Interviewer: The target is a bacterial helix-turn-helix transcriptional regulator: MTDTVRDIFLAFVRVHILYHAAHERIFGAGMAEELGRHGYTLSPGTLYPLLHRLELEGLLVSESEVVGGKVRKYYVATDRGREVLAEIRPKLSELVGEALPHEPNAAARTKSSRTTRR

The starting nanobody, numbered sequentially, is: QVQLQESGGGLVQAGGSLRLSCAASGRTDDVAVMGWFRQAPGKEREFVTAITWGGGRTNYADSVKGRFTISRDNAKNTAYLQMNSLKPEDTAVYYCAGNDFAIGGTTSSFDYWGQGTQVTVSS

Co-folded model of the target and the binder:
Amino acid sequence: MTDTVRDIFLAFVRVHILYHAAHERIFGAGMAEELGRHGYTLSPGTLYPLLHRLELEGLLVSESEVVGGKVRKYYVATDRGREVLAEIRPKLSELVGEALPHEPNAAARTKSSRTTRR
Amino acid sequence: QVQLQESGGGLVQAGGSLRLSCAASGRTDDVAVMGWFRQAPGKEREFVTAITWGGGRTNYADSVKGRFTISRDNAKNTAYLQMNSLKPEDTAVYYCAGNDFAIGGTTSSFDYWGQGTQVTVSS
Repeated sequence: MTDTVRDIFLAFVRVHILYHAAHERIFGAGMAEELGRHGYTLSPGTLYPLLHRLELEGLLVSESEVVGGKVRKYYVATDRGREVLAEIRPKLSELVGEALPHEPNAAARTKSSRTTRR
Repeated sequence: QVQLQESGGGLVQAGGSLRLSCAASGRTDDVAVMGWFRQAPGKEREFVTAITWGGGRTNYADSVKGRFTISRDNAKNTAYLQMNSLKPEDTAVYYCAGNDFAIGGTTSSFDYWGQGTQVTVSS
């Protein structure tokens, strides 16, 4: 994987992190599992610096909790993190419109199983 | 850097079992996926199985499914391959492999490689 391609996918990973932290509190291992469901498998040496950077930039806040005798951090989006996510959303919509192939809609055609469009 | 070291290879009779280990050292926090490939004489290296750090997701080649089991001990930075019901066609050099970031589960290219361990299954 080239550095450019890695950077693109890690940008998507950061958006996923903001989204999940805005909807629940989540521990690092839980975030790794959730990102895995989206097809992103990160090492701890990649994931935890991303979380730390987002916290330093004021987009996440963490709190510590003792779980099974170990200190664990969980993360929640700040108000600024939620604002950034809202700012990203229209840019994502524009990007989707350009980056994804145009799919045939339910528009009518004479074919048996598909509708057509103009 | 990440170093991978295989152990546990050897000679075994058909129908027998063997357990391979792969220990990671160095920057072990940079290991997202650990897996196994094999290469028989005159053939291309082929995927056998892999396991992820987060969530422990596994993937197996069809030829080994139900016979081989991968596991991972993250505290020891070690992956294990339990090989049961071995066949002569399982004879190969087995390579441990890993990477720090993968798209699409466990199927991305691998960056870290061990030196390999010989497995020979006699009939």

All structures and binding outcomes here are computed predictions, with no affinity measurements behind them.

Interviewer: The first step swaps Asp100→Leu, Ala102→Ser and Gly104→Thr in the binder's CDR3 loop. Asp100 forms a salt bridge with target Arg6 and hydrogen-bonds to Ser43, while the other two bond backbone to backbone with target Thr41 and Gly39. Tell me whether this affects binding.

Designer: It seems to: predicted binding weakens sharply, with no reliable placement on the target. Leucine cannot pair with arginine, and the larger neighbors may disturb the backbone bonds, but the effects can't be separated. The starting design remains the template, our best so far.

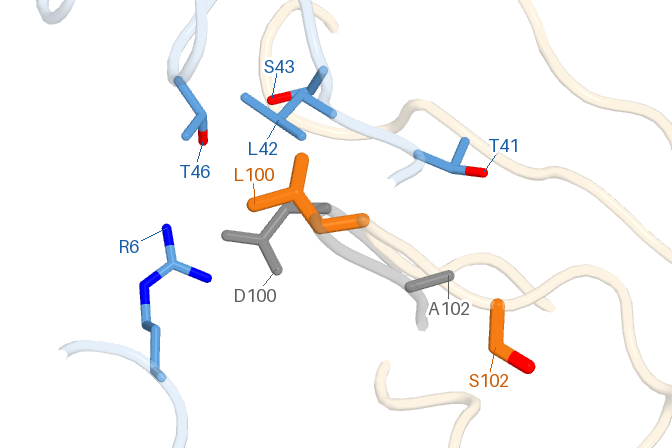
Asp100→Leu and Ala102→Ser on the template's pose near target Arg6, Thr41 and Ser43, with old side chains gray, new ones orange and target residues blue. Only one of the repeated predictions is pictured each time, with dashes for its possible hydrogen bonds; some don't hold up in repeat predictions, and the text doesn't count them.

Interviewer: Next come Thr52→Ile in CDR2, where threonine rests against target Thr41, and Asp111→Glu in CDR3, with no lasting contact. Is this predicted to strengthen or weaken binding?

Designer: Predicted to weaken it. Ile52 still meets Thr41, but binder Val33 loses that residue, and binder Trp53 loses target Ala32 and Pro44. The surrounding packing may loosen, though neither swap is singled out.

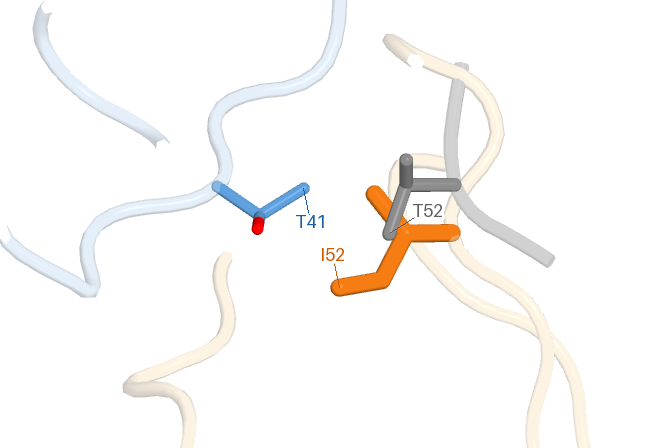
Thr52→Ile beside target Thr41.

Interviewer: Take Asp30→Gly and Ala32→Val in CDR1, with Ala102→Gly. Asp30 grazes target Ser43 and Gly45, Ala32 sits against target Thr41, Leu42 and Ser43, and Ala102 bonds to Thr41. Does the binder hold on any differently?

Designer: Yes, it loses much of its predicted hold, and no convincing complex emerges. Valine may crowd a space that suits alanine, while the glycines could make both loops floppier.

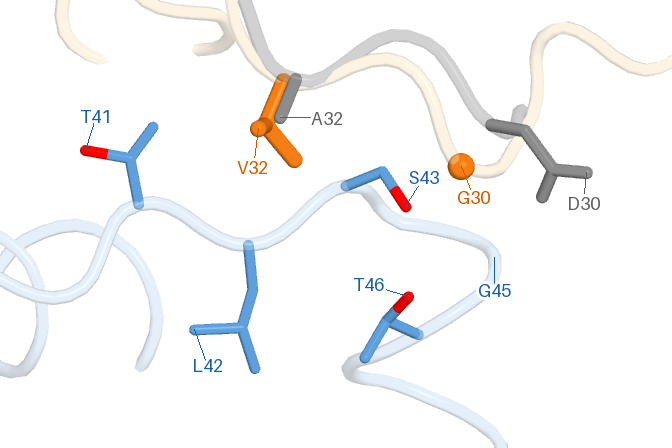
Ala32→Val and Asp30→Gly on the template's pose, near target Thr41, Leu42, Ser43 and Gly45.

Interviewer: Binder Asn99 in CDR3 has no regular partner on the target. Tell me whether Asn99→Gly affects binding.

Designer: It seems to: modelled binding weakens. Gly99 has no partner either, and binder Val33 slips off target Thr41. Any effect is probably indirect, perhaps through loop shape.

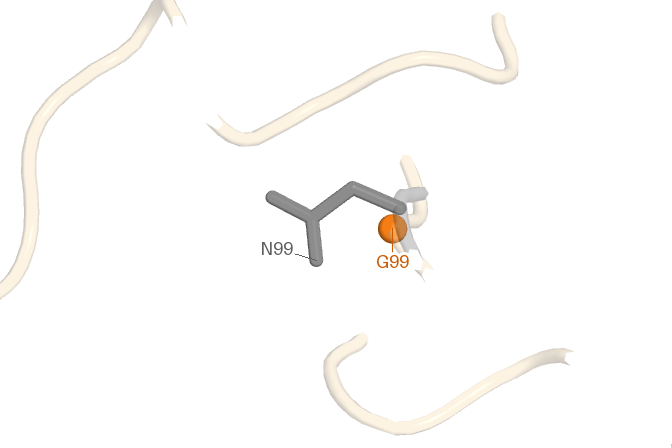
Asn99→Gly, with no target residue close enough to draw.

Interviewer: Binder Val31 in CDR1 only brushes target Ser43 and Pro44. Is Val31→Leu predicted to strengthen or weaken binding?

Designer: Neither; predicted binding stays about the same. Leucine just skims Ser43, so its extra carbon apparently finds little to bury. The template keeps valine.

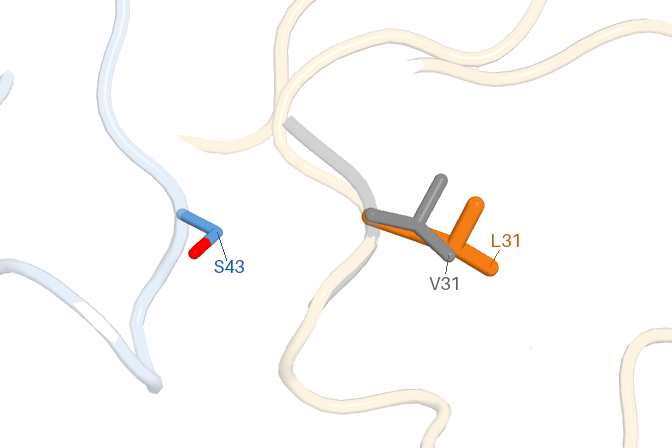
Val31→Leu beside target Ser43.

Interviewer: Suppose we swap in Ala32→Pro and Ala102→Ile, where the alanines lie along the target's Thr41 to Ser43 stretch and bond to Thr41, respectively. Does the hold change?

Designer: Yes, the predicted hold is far poorer, with no dependable pose. Proline restricts the backbone and isoleucine branches right beside it, so either could spoil a close fit against the target's strand.

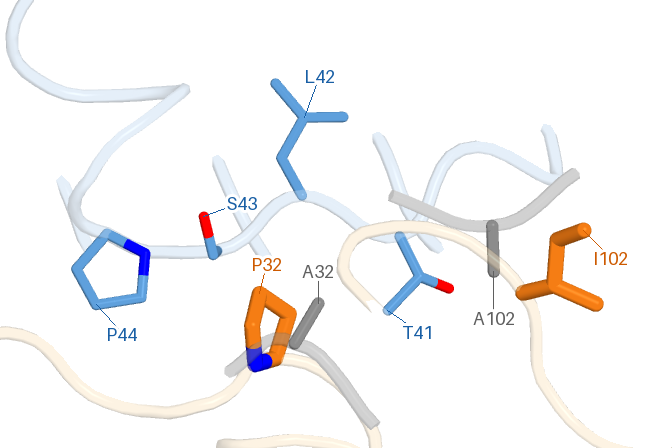
Ala32→Pro and Ala102→Ile on the template's pose, near target Thr41 through Pro44.

Interviewer: Now Asp30→Asn, at its light contact with target Ser43 and Gly45, and Ile103→Asn in CDR3, where isoleucine nestles against target Met1, Phe9 and Tyr40. Tell me whether they affect binding.

Designer: They seem to: predicted binding drops steeply, and the binder's position becomes uncertain. A polar amide is probably a poor match for those greasy and aromatic side chains, although removing Asp30's charge could also matter.

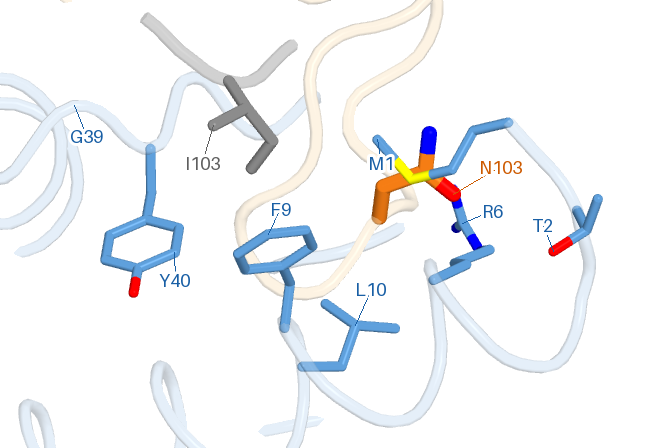
Ile103→Asn on the template's pose, near target Met1, Phe9 and Tyr40.

Interviewer: What about Ala32→Pro with Ala102→Tyr, replacing the alanines that meet target Thr41 by packing and by backbone bonding? Is binding predicted to strengthen or weaken?

Designer: Predicted to weaken greatly, without a trustworthy arrangement. An aromatic ring at 102 does no evident good, but proline is present again and might account for the loss by itself.

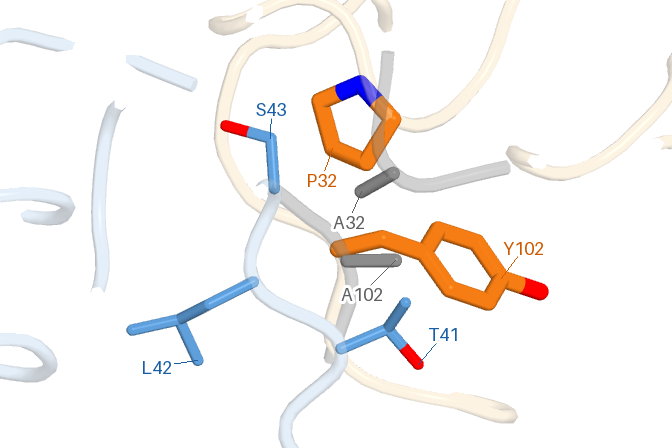
Ala32→Pro and Ala102→Tyr near target Thr41, Leu42 and Ser43.

Interviewer: If those same alanines along the target strand become polar, through Ala32→Asn and Ala102→Ser, does the binder hold on any differently?

Designer: Yes, it loses its hold badly in the prediction, finding no clear pose. So proline isn't needed for such a loss. Polar groups in a tight space may give up water without gaining partners.

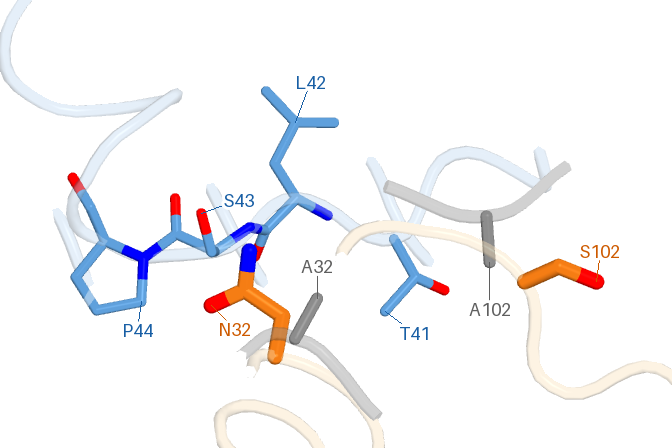
Ala32→Asn and Ala102→Ser on the template's pose, near target Thr41 through Pro44.

Interviewer: The next step combines Ala32→Asp, Ala102→Ile and Gly104→Ser. Ala32 lies against target Thr41 to Ser43, and the others bond to the backbones of Thr41 and Gly39. Tell me whether binding is affected.

Designer: It seems so: computed binding is much weaker, with no credible docking. Burying a charge at 32 could be costly, and glycine at 104 may allow a backbone shape that serine resists. The template is still the starting design.

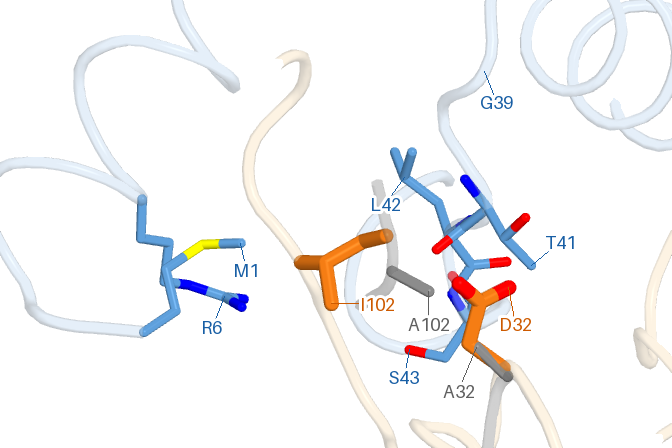
Ala32→Asp and Ala102→Ile on the template's pose, near target Gly39, Thr41, Leu42 and Ser43.

Interviewer: In CDR3, Gly105 scarcely reaches target Gly39, and Asp111 has no persistent contact. Are Gly105→Phe and Asp111→Glu together predicted to strengthen or weaken binding?

Designer: Predicted to strengthen it, and both enter the template. The contacts don't explain why: neither new residue touches the target consistently, and binder Asp29 and Val33 lose their packing on target Pro44 and Thr41. That Val33 contact is evidently dispensable.

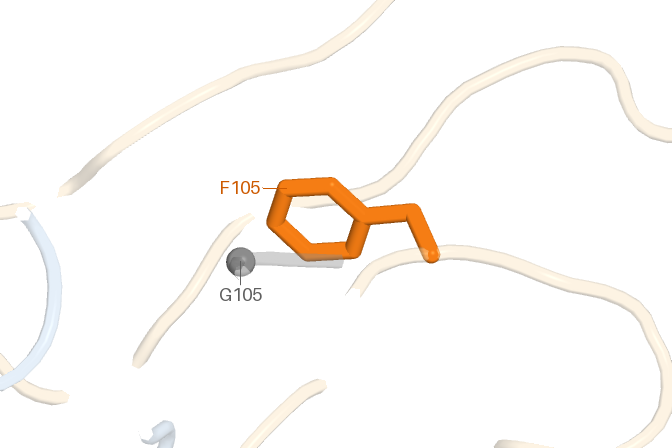
Gly105→Phe, with the old binder laid onto the new pose and no target residue close enough to draw.

Interviewer: On this template, consider Asp100→Arg and Ala102→Phe. The aspartate pairs with target Arg6 and bonds to Ser43, and the alanine bonds to Thr41. Does the binder hold on any differently?

Designer: Yes, its predicted hold is far weaker, and no pose can be trusted. Arginine would face another positive charge at Arg6, a plausible penalty, while phenylalanine may be too bulky.

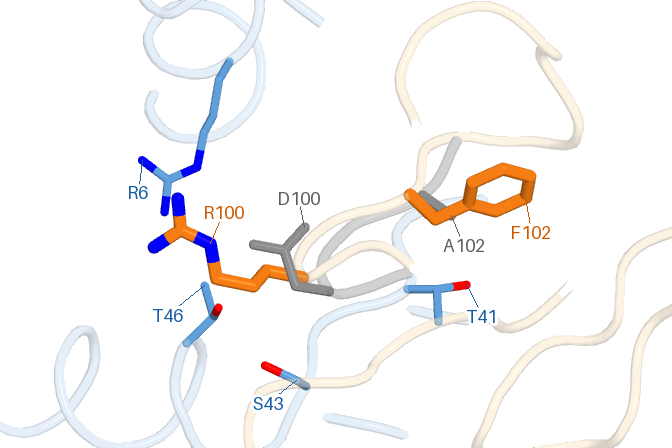
Asp100→Arg and Ala102→Phe near target Arg6, Thr41, Ser43 and Thr46.

Interviewer: Then come Asp29→Glu, Gly55→Ala and Phe101→Val. In CDR1, Asp29 hydrogen-bonds to target Ser43 and Gly45; in CDR2, Gly55 grazes target Glu33; in CDR3, Phe101 lies among target Met1, Arg6, Phe9, Leu10, Tyr40 and Leu42. Tell me whether these affect binding.

Designer: They seem to: predicted binding weakens greatly and the binder shifts. Glu29 keeps the bonds and Ala55 has no stable contact, while Val101 reaches only Leu42. Binder Trp53 leaves target Ala32, Ser43 and Pro44.

The binder does gain packing from Ala102 to Thr41, and hydrogen bonds from Asp100 to Thr46 and Ser108 to Met1. These apparently cannot make up for emptying a largely hydrophobic pocket, the likeliest cause, though not an isolated one.

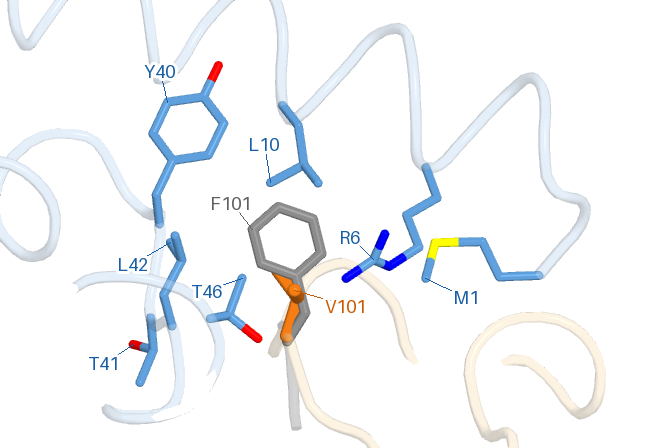
Phe101→Val near target Met1, Arg6, Leu10, Tyr40 and Leu42.

Interviewer: Consider Asp30→Asn, Val31→Pro and Asp100→Gly. The first two lightly touch the target's Ser43 to Gly45 region, and Asp100 engages Arg6 and Ser43. Is binding predicted to strengthen or weaken?

Designer: Predicted to weaken sharply, leaving the placement unresolved. Glycine gives up the salt bridge, as every replacement at 100 has, though proline could also distort CDR1.

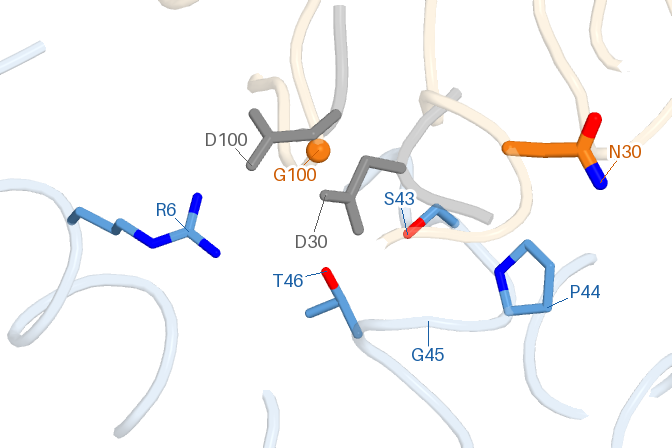
Asp100→Gly and Asp30→Asn near target Arg6 and Ser43 through Thr46.

Interviewer: Suppose we swap in Thr52→Ile, Gly55→Asn and Asn99→Gly. Thr52 rests on target Thr41, Gly55 skims Glu33, and Asn99 has no fixed partner. Does the hold change?

Designer: Yes, it is predicted to hold on better, and all three join the template. Ile52 stays on Thr41, while Asn55 and Gly99 make no lasting contact. Binder Asp100 gains hydrogen bonds to target Thr46, and Phe101 now reaches Val13, although Trp53 loses target Ala32, Ser43 and Pro44.

CDR3 may be seating more deeply. Thr52→Ile and Asn99→Gly each appeared in poorer designs earlier, so their value seems to depend on the surrounding sequence.

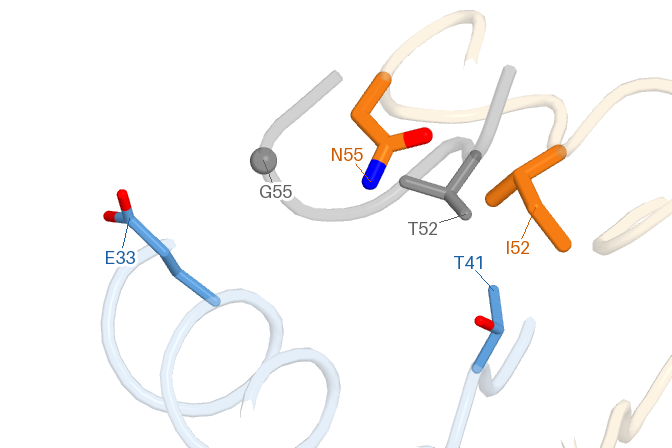
Thr52→Ile and Gly55→Asn with target Glu33 and Thr41.

Interviewer: Binder Thr106 in CDR3 makes no sustained contact with the target. Tell me whether Thr106→Ser affects binding.

Designer: It seems to: predicted binding improves, and the swap is kept. Serine also stays off the target, so contacts offer no explanation. Dropping a methyl group might ease the loop's shape.

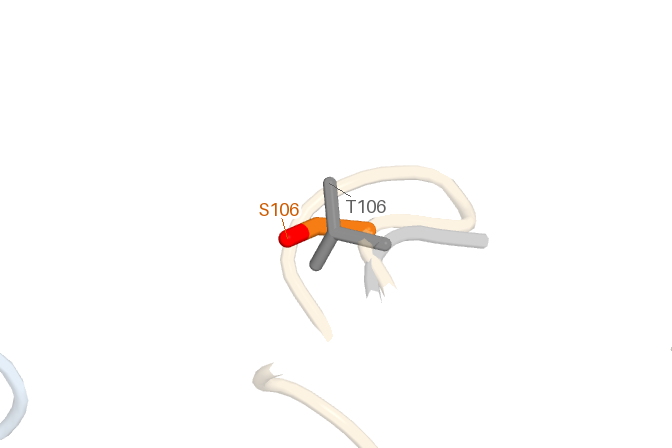
Thr106→Ser, with no target residue close enough to draw.

Interviewer: Which design comes out best overall?

Designer: This last template, carrying Thr52→Ile, Gly55→Asn, Asn99→Gly, Gly105→Phe, Thr106→Ser and Asp111→Glu. It is predicted to bind far better than the start, with a confidently modelled interface: QVQLQESGGGLVQAGGSLRLSCAASGRTDDVAVMGWFRQAPGKEREFVTAIIWGNGRTNYADSVKGRFTISRDNAKNTAYLQMNSLKPEDTAVYYCAGGDFAIGFSTSSFEYWGQGTQVTVSS

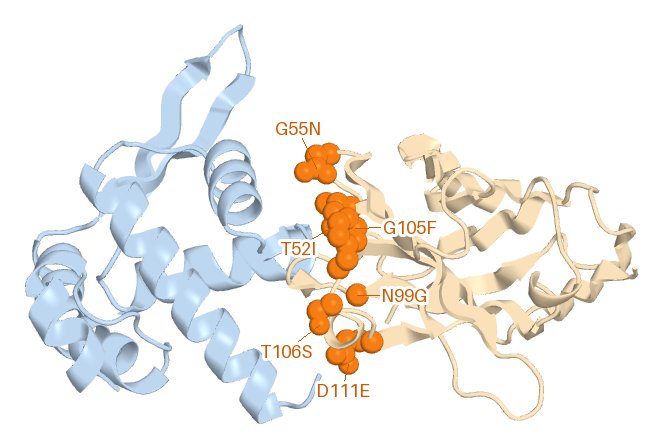
The final complex, with the target pale blue, the binder pale orange and side chains that differ from the start as orange spheres.

Interviewer: So what does this target want from a binder?

Designer: The predictions favor a CDR3 that follows the target's Gly39 to Ser43 stretch through backbone bonds from binder Asp100, Ala102 and Gly104. They favor an acid at 100 for target Arg6, a large aromatic at 101 for the pocket around Phe9, Leu10, Val13, Tyr40 and Leu42, and a hydrophobic side chain at 103 against Met1 and Phe9.

Around that core, binder Asp29 bonds to target Ser43 and Gly45, Ala32 and Ile52 pack on Thr41, and Ser108 and Glu111 bond to the backbone of Met1.

Keep the alanines at 32 and 102 and the glycine at 104, and avoid losing the charge at 100, shrinking 101 or making 103 polar. Those cautions all come from combined swaps, so individual blame is uncertain. The predicted gains come from changing residues around this core, mostly ones with little direct contact, while leaving the core itself intact.